# Reshaping a minibinder against a Streptomyces ester cyclase

A tryptophan, set in a helix among other greasy side chains, offered a broad aromatic face at this site. It belonged to our target, an ester cyclase from Streptomyces, which we approached with a 66-residue minibinder. All structures and binding outcomes here came from computation, and none from experiment.

The target sequence: MDTERNTQLIHDYADVVWNKGQVDRLGEFLHEEVRMYGLGGEPPVAGLERLKRETEQWRALYSEASMTVDRVVAEGDRVAWQWQLLGTIADVRMLMPHVQRLADEVPQFKQISVHGMSISSFQDGRIIEEVTQSDMAEFLKQIGFPAPRMPQDGSPA

The starting binder: MDVEVTIELVKLFRGGALGGLKAMIELLKEERDENPLSEEEREEANEQIEIVQKAYDEEYEERAAA

That tryptophan was target W58. The binder had three helices, and the loop after the first laid L12 and F13 against it. Helix 2 covered target M136, L140 and F145, while helix 3 reached target E42, P43 and R50. Each round modified the parent, meaning the best design so far.

## Round 1: F13R and Y60F

With F13R in the loop and Y60F in helix 3, predicted binding was unchanged. The phenylalanine had touched target W58, S134, M136 and F139, and arginine kept only W58. A new backbone hydrogen bond from binder G15 to target E54 may have compensated. Position 60 still met target E42 and P43 without its hydroxyl.

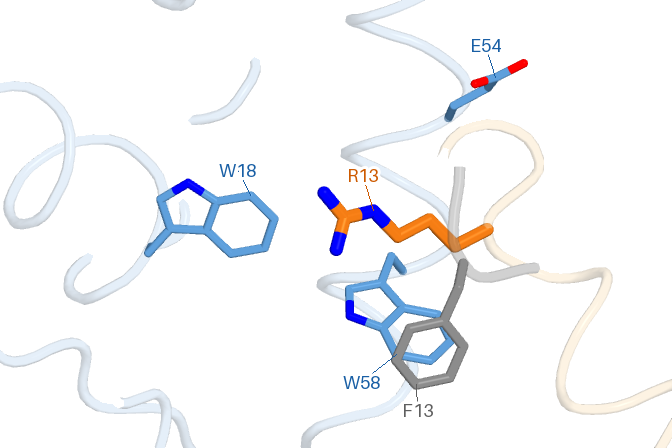
F13R near target W18, E54 and W58, with the old side chain gray, the new one orange and target residues blue. In every panel, a dashed line is a polar contact in that particular model; only those that persist from model to model count as bonds in the text.

## Round 2: E31P and A64S

E31P in helix 2 and A64S in helix 3 left predicted affinity where it was. The glutamate had only grazed target P146 and R149, and proline made no lasting contact. Serine loosened the alanine's contact with target P43. Both positions apparently had little to lose.

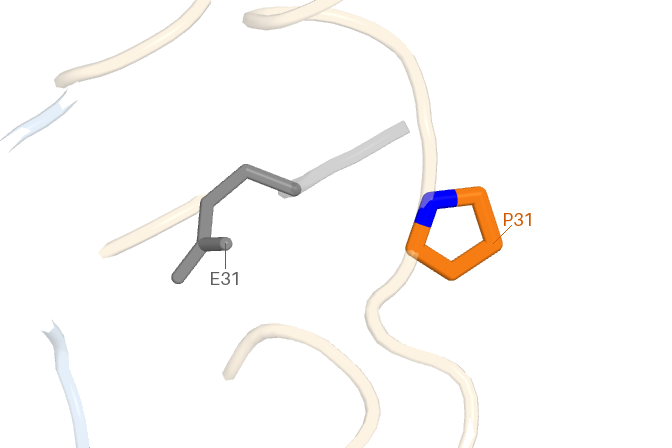
E31P, with no target residue close enough to draw.

## Round 3: L18Y and A64G

Pairing L18Y in helix 2 with A64G was computed to be neutral. Tyrosine kept the leucine's contact with target E42 and added P43, just as glycine largely let that proline go, so the two may have cancelled.

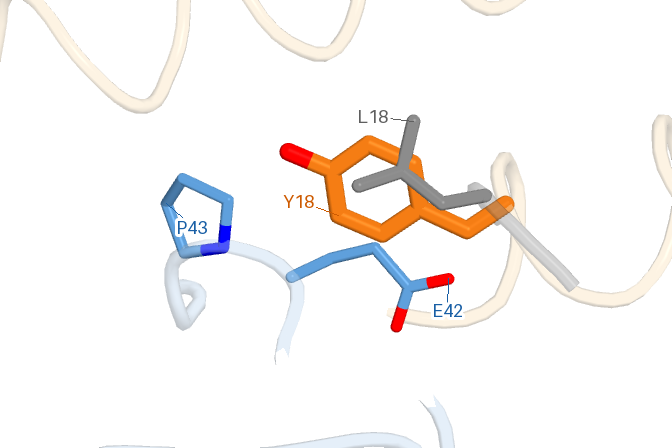
L18Y beside target E42 and P43.

## Round 4: M24L and L28Y

Predicted affinity fell with M24L and L28Y, both in helix 2. Methionine had spanned target L140 and F145, but the shorter leucine reached only F145. Tyrosine 28 kept its predecessor's contact with that ring, while binder T6 lost it. The patch seemed sensitive to shape as well as hydrophobicity.

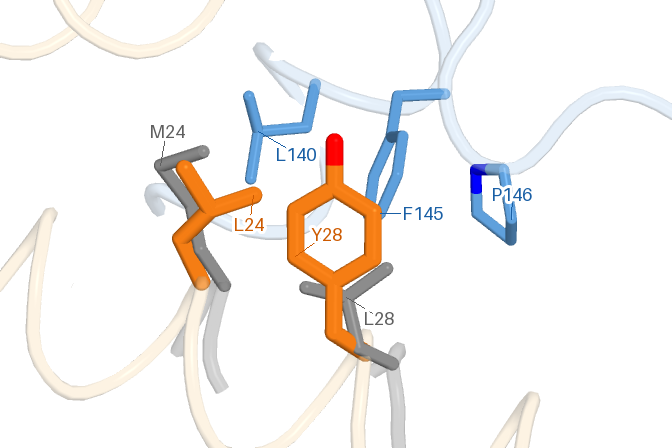
M24L and L28Y with target L140, F145 and P146.

## Round 5: L12E and L18M

L12E in the loop, together with L18M, made no difference to predicted binding. Glutamate left target Q57 and W58 for M96, and methionine stayed against target E42. Binder F13 picked up target L61 and G15 bonded to target E54, perhaps offsetting the lost leucine contacts.

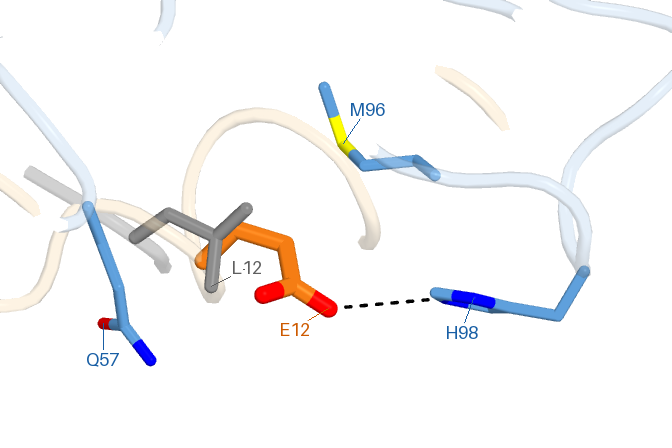
L12E near target Q57, M96 and H98.

## Round 6: M24I and E59D

Predicted binding was reduced by M24I with E59D in helix 3. Isoleucine retained target L140 and F145, but aspartate lost the glutamate's salt bridge to target R50. It had the same charge and, one carbon shorter, probably lacked the reach.

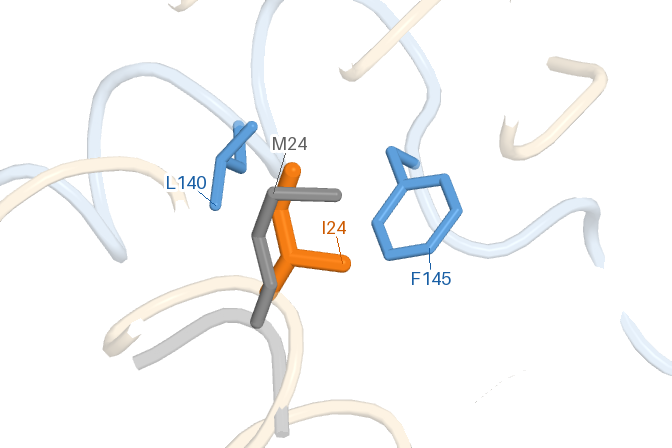
M24I against target L140 and F145.

## Round 7: E31Y and E44D

With E31Y, and E44D in helix 3, predicted affinity rose. Tyrosine settled against target P148, where the glutamate had merely skirted that loop; aromatic rings stack well on proline. Aspartate 44 formed a salt bridge with target R149, whereas the longer glutamate had had no stable partner. Binder L9 and V10 also gained target F139. The credit could not be divided, and this design became the parent.

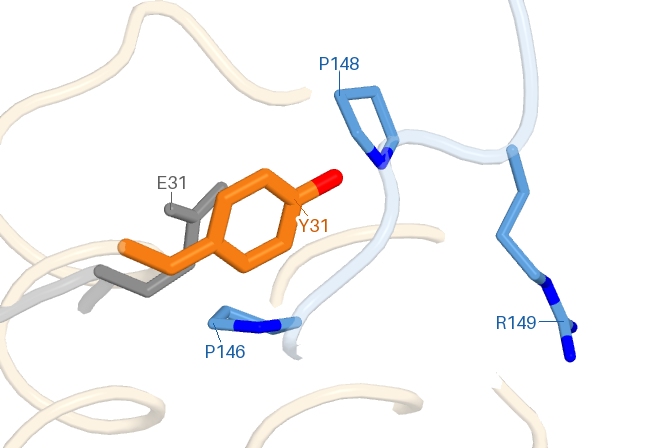
E31Y beside target P146, P148 and R149.

## Round 8: L18Y and Y31L

On the new parent, L18Y and Y31L left predicted binding unchanged. Position 18 stayed on target E42, and position 31 traded target P148 for P146. This suggested that an aromatic ring at 31 was optional.

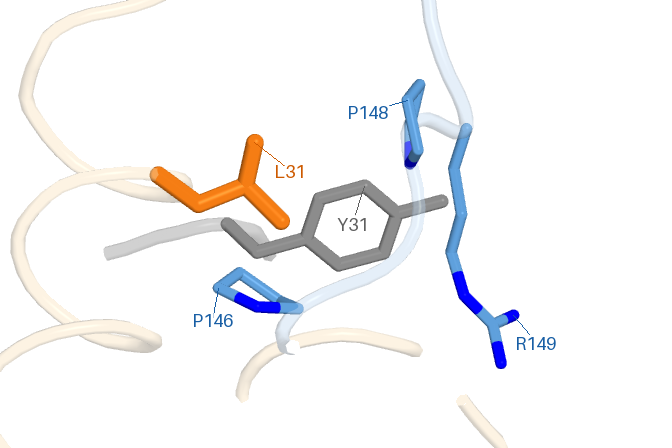
Y31L beside target P146, P148 and R149.

## Round 9: E59D and R63W

E59D and R63W, both in helix 3, were computed to be unfavorable. The bridge to target R50 vanished again. Arginine 63 had hydrogen-bonded to the backbone of target P43 and lain along P43, P44 and V45, while tryptophan merely touched P43. The binder shifted, and removing a positive charge near target R50 evidently did not make up for the losses.

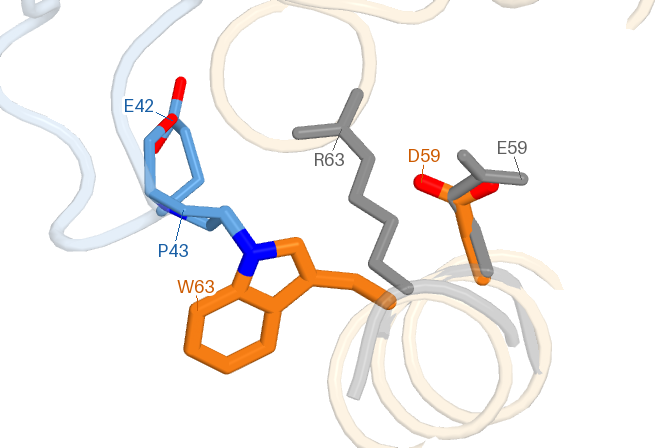
R63W and E59D, with target E42 and P43.

## Round 10: V5F and M24F

Predicted affinity decreased with V5F in helix 1 and M24F. Position 5 left target V99 and V106 for F145, while position 24 kept target L140 and F145. The binder moved, its M1 losing a backbone hydrogen bond to target G144. The added rings may have crowded the patch.

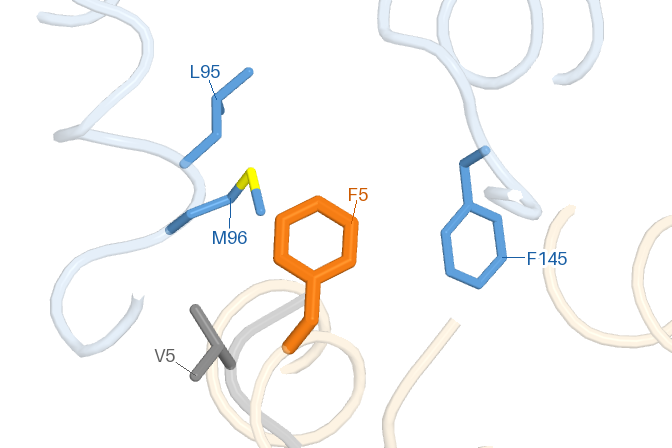
V5F near target L95, M96 and F145.

## Round 11: V10Y and E59A

V10Y in helix 1, combined with E59A, lowered predicted affinity. Tyrosine kept target M136 but exchanged F139 for L140, and alanine could not pair with target R50. As the binder shifted, its L12 came off target W58 and L61. Either the added bulk or the missing charge could have been responsible.

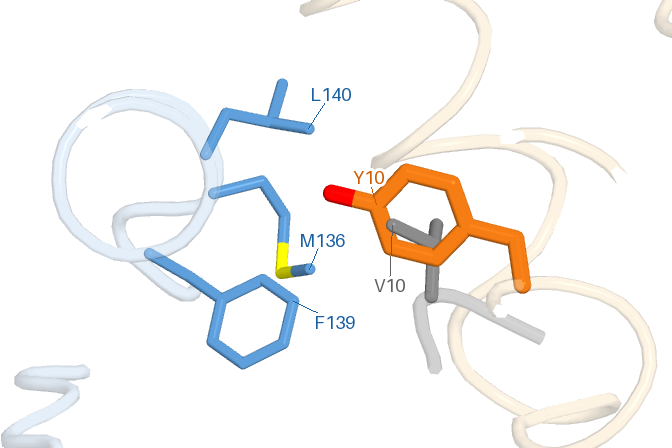
V10Y among target M136, F139 and L140.

## Round 12: L18E and L28R

Predicted affinity fell sharply with L18E and L28R. Glutamate gained a hydrogen bond to the backbone of target G38, but put a negative charge beside target E42, where uncharged residues had been tolerated. Arginine brought a charge to the leucine's place against target F145. Repulsion and the cost of shedding water were both plausible penalties.

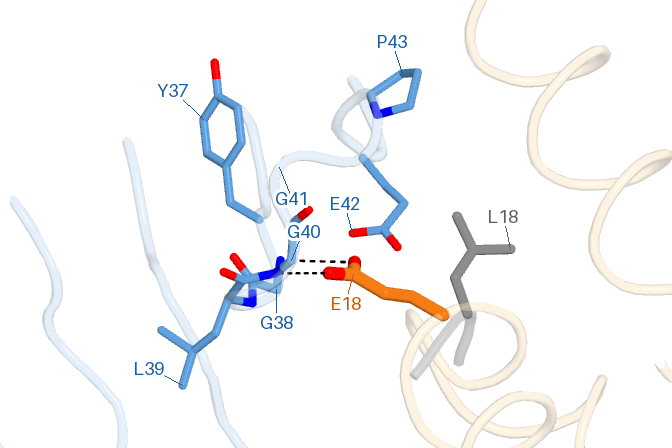
L18E along target residues Y37 to P43, including G38 and E42.

## Round 13: M24L and E59W

M24L with E59W was computed to be strongly unfavorable. This time leucine retained both target L140 and F145. Tryptophan replaced the R50 salt bridge with no stable target contact, and binder R63 lost its hydrogen bond to target P43, suggesting a loosened grip by helix 3.

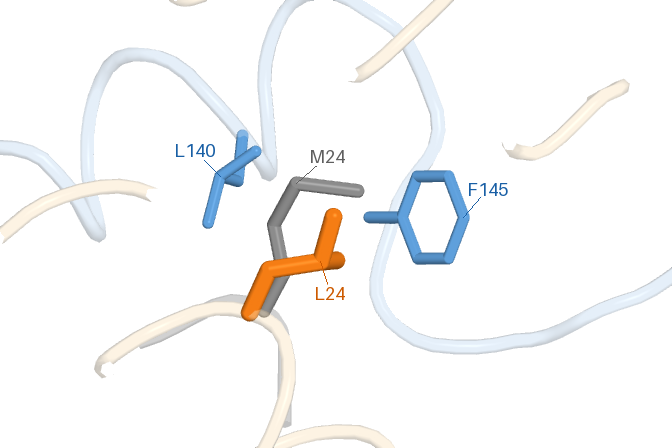
M24L against target L140 and F145.

## Round 14: E8K and L9I

With E8K and L9I in helix 1, predicted binding was reduced. Lysine gave up the glutamate's contact with target M96. Leucine 9 had touched target F139 and made a backbone hydrogen bond to Y62, but isoleucine sat against L140, I143 and F145 in a shifted pose. Binder M1 also lost target G144. New hydrophobic contacts apparently could not replace the original seating.

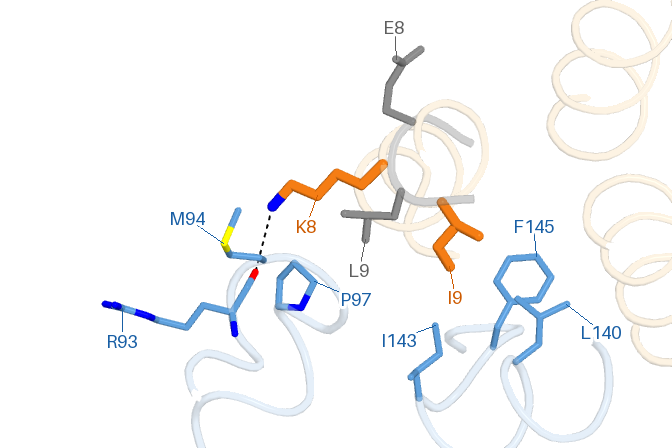
L9I and E8K near target R93, M94, P97, L140, I143 and F145.

## Round 15: L9K and G20L

L9K, with G20L in helix 2, decreased predicted affinity. Lysine lost target Y62 and F139 and only brushed M94. Where glycine had hardly made contact, leucine met target M96, M136, F139 and L140. Yet the binder shifted and its N-terminus lost target I143 and G144, so the leucine may have acted as a wedge.

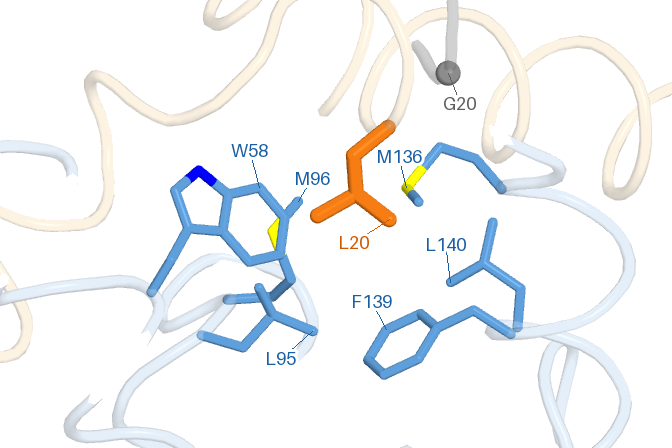
G20L among target W58, L95, M96, M136, F139 and L140.

## Round 16: G15A and R63F

Predicted affinity dropped with G15A in the loop and R63F. Alanine lost the glycine's backbone hydrogen bond to target G38, perhaps because it could not bend the same way. Phenylalanine touched target V45 and R50 but could not donate the arginine's hydrogen bond to P43.

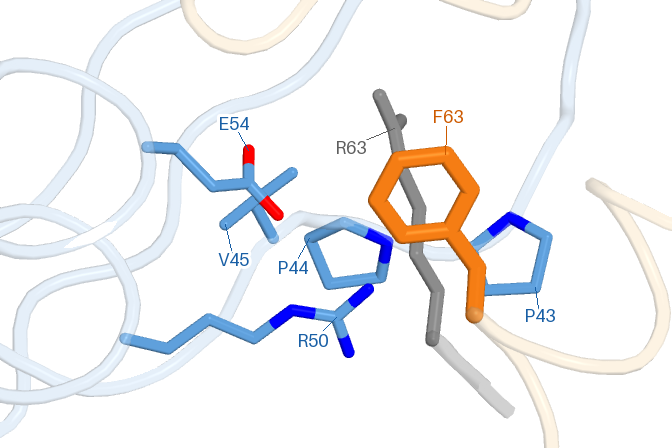
R63F near target P43, P44, V45, R50 and E54.

## Round 17: L27E and Q48W

For L27E in helix 2 and Q48W in helix 3, predicted binding held level. Position 27 exchanged target L140 and P146 for F145, and neither residue at 48 engaged the target steadily. The contacts did not explain why a charge was tolerated beside this greasy patch.

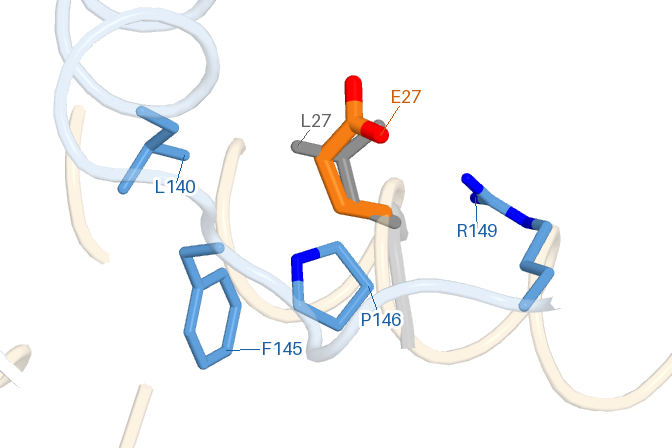
L27E near target L140, F145, P146 and R149.

## Round 18: L12F and R14P

Predicted binding was improved by L12F and R14P, both in the loop. Phenylalanine kept target Q57, W58 and L61 and added E54. Arginine 14 had hydrogen-bonded to target Y13 and T55 and touched M36 and L51. Proline instead nestled against target W18, W83 and L85, with a backbone hydrogen bond to S134. A compact, nonpolar ring plausibly suited this aromatic pocket and stiffened the loop. Neither substitution was tested alone, and both were carried forward.

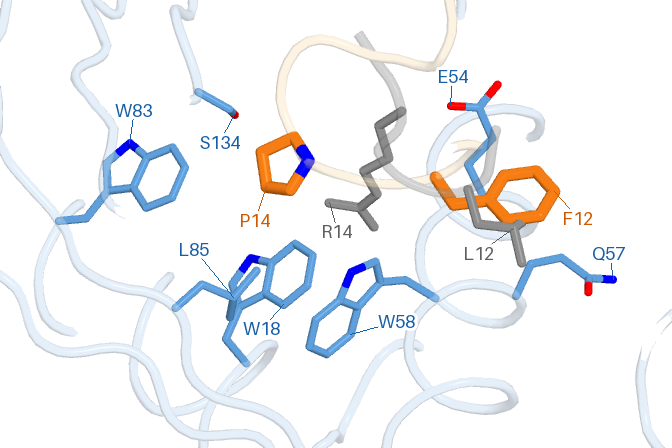
R14P and L12F with target W18, E54, Q57, W58, W83, L85 and S134.

## Round 19: F13I and E59F

With F13I and E59F, predicted affinity fell steeply. Phenylalanine 13 had by then been reaching deep into the site. Isoleucine kept target W58, M136 and F139 but lost Y62, L85, I112 and V114, while position 59 lost target R50. Because F13R had been tolerated in the starting design, any need for this ring probably depended on the loop's seating.

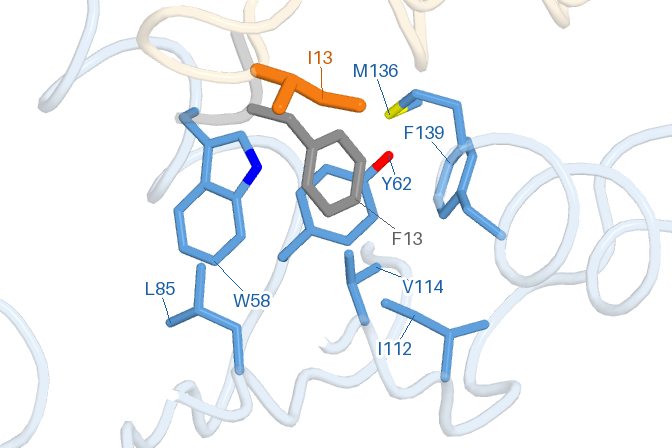
F13I among target W58, Y62, L85, I112, V114, M136 and F139.

## The resulting design

The best design came from round 18 and carried L12F, R14P, E31Y and E44D. Its predicted binding was far better than that of the start, and its interface was modelled with confidence.

Its sequence: MDVEVTIELVKFFPGGALGGLKAMIELLKEYRDENPLSEEEREDANEQIEIVQKAYDEEYEERAAA

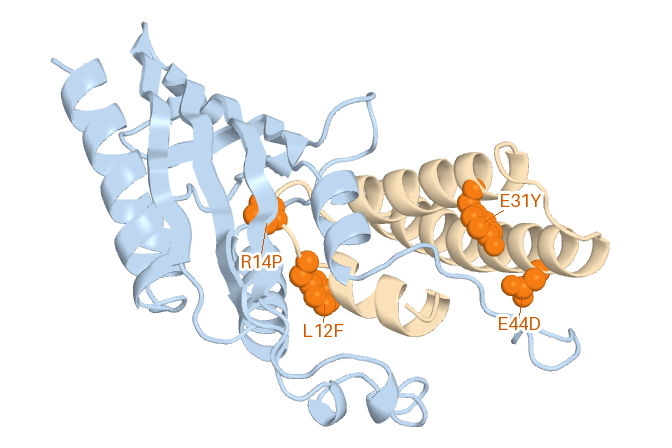
The final complex, with the target pale blue, the binder pale orange and side chains that differ from the start as orange spheres.

## What this target wanted

The predictions favored a nonpolar binder loop at the center: phenylalanines at 12 and 13 against target W58, and proline at 14 against target W18, W83 and L85. Around it they favored keeping binder V5, L9, V10, M24 and L28 on the target's hydrophobic surface, notably F139, L140 and F145, and glycines at 15 and 20. Since substitutions always came in pairs, these preferences remained inferences.

At the rim, the predictions favored polar side chains of fitting length: binder D44 for target R149, E59 for target R50, and R63 for the backbone of target P43. Every design that replaced E59, R63 or M24 had lower predicted affinity. Binder position 31 accepted tyrosine or leucine, and 18 accepted several uncharged residues.

The computed results argued against an acid beside target E42, a charge at binder position 28, aromatics in place of the rim's charged residues, and extra bulk that moved the binder, even when it brought new contacts.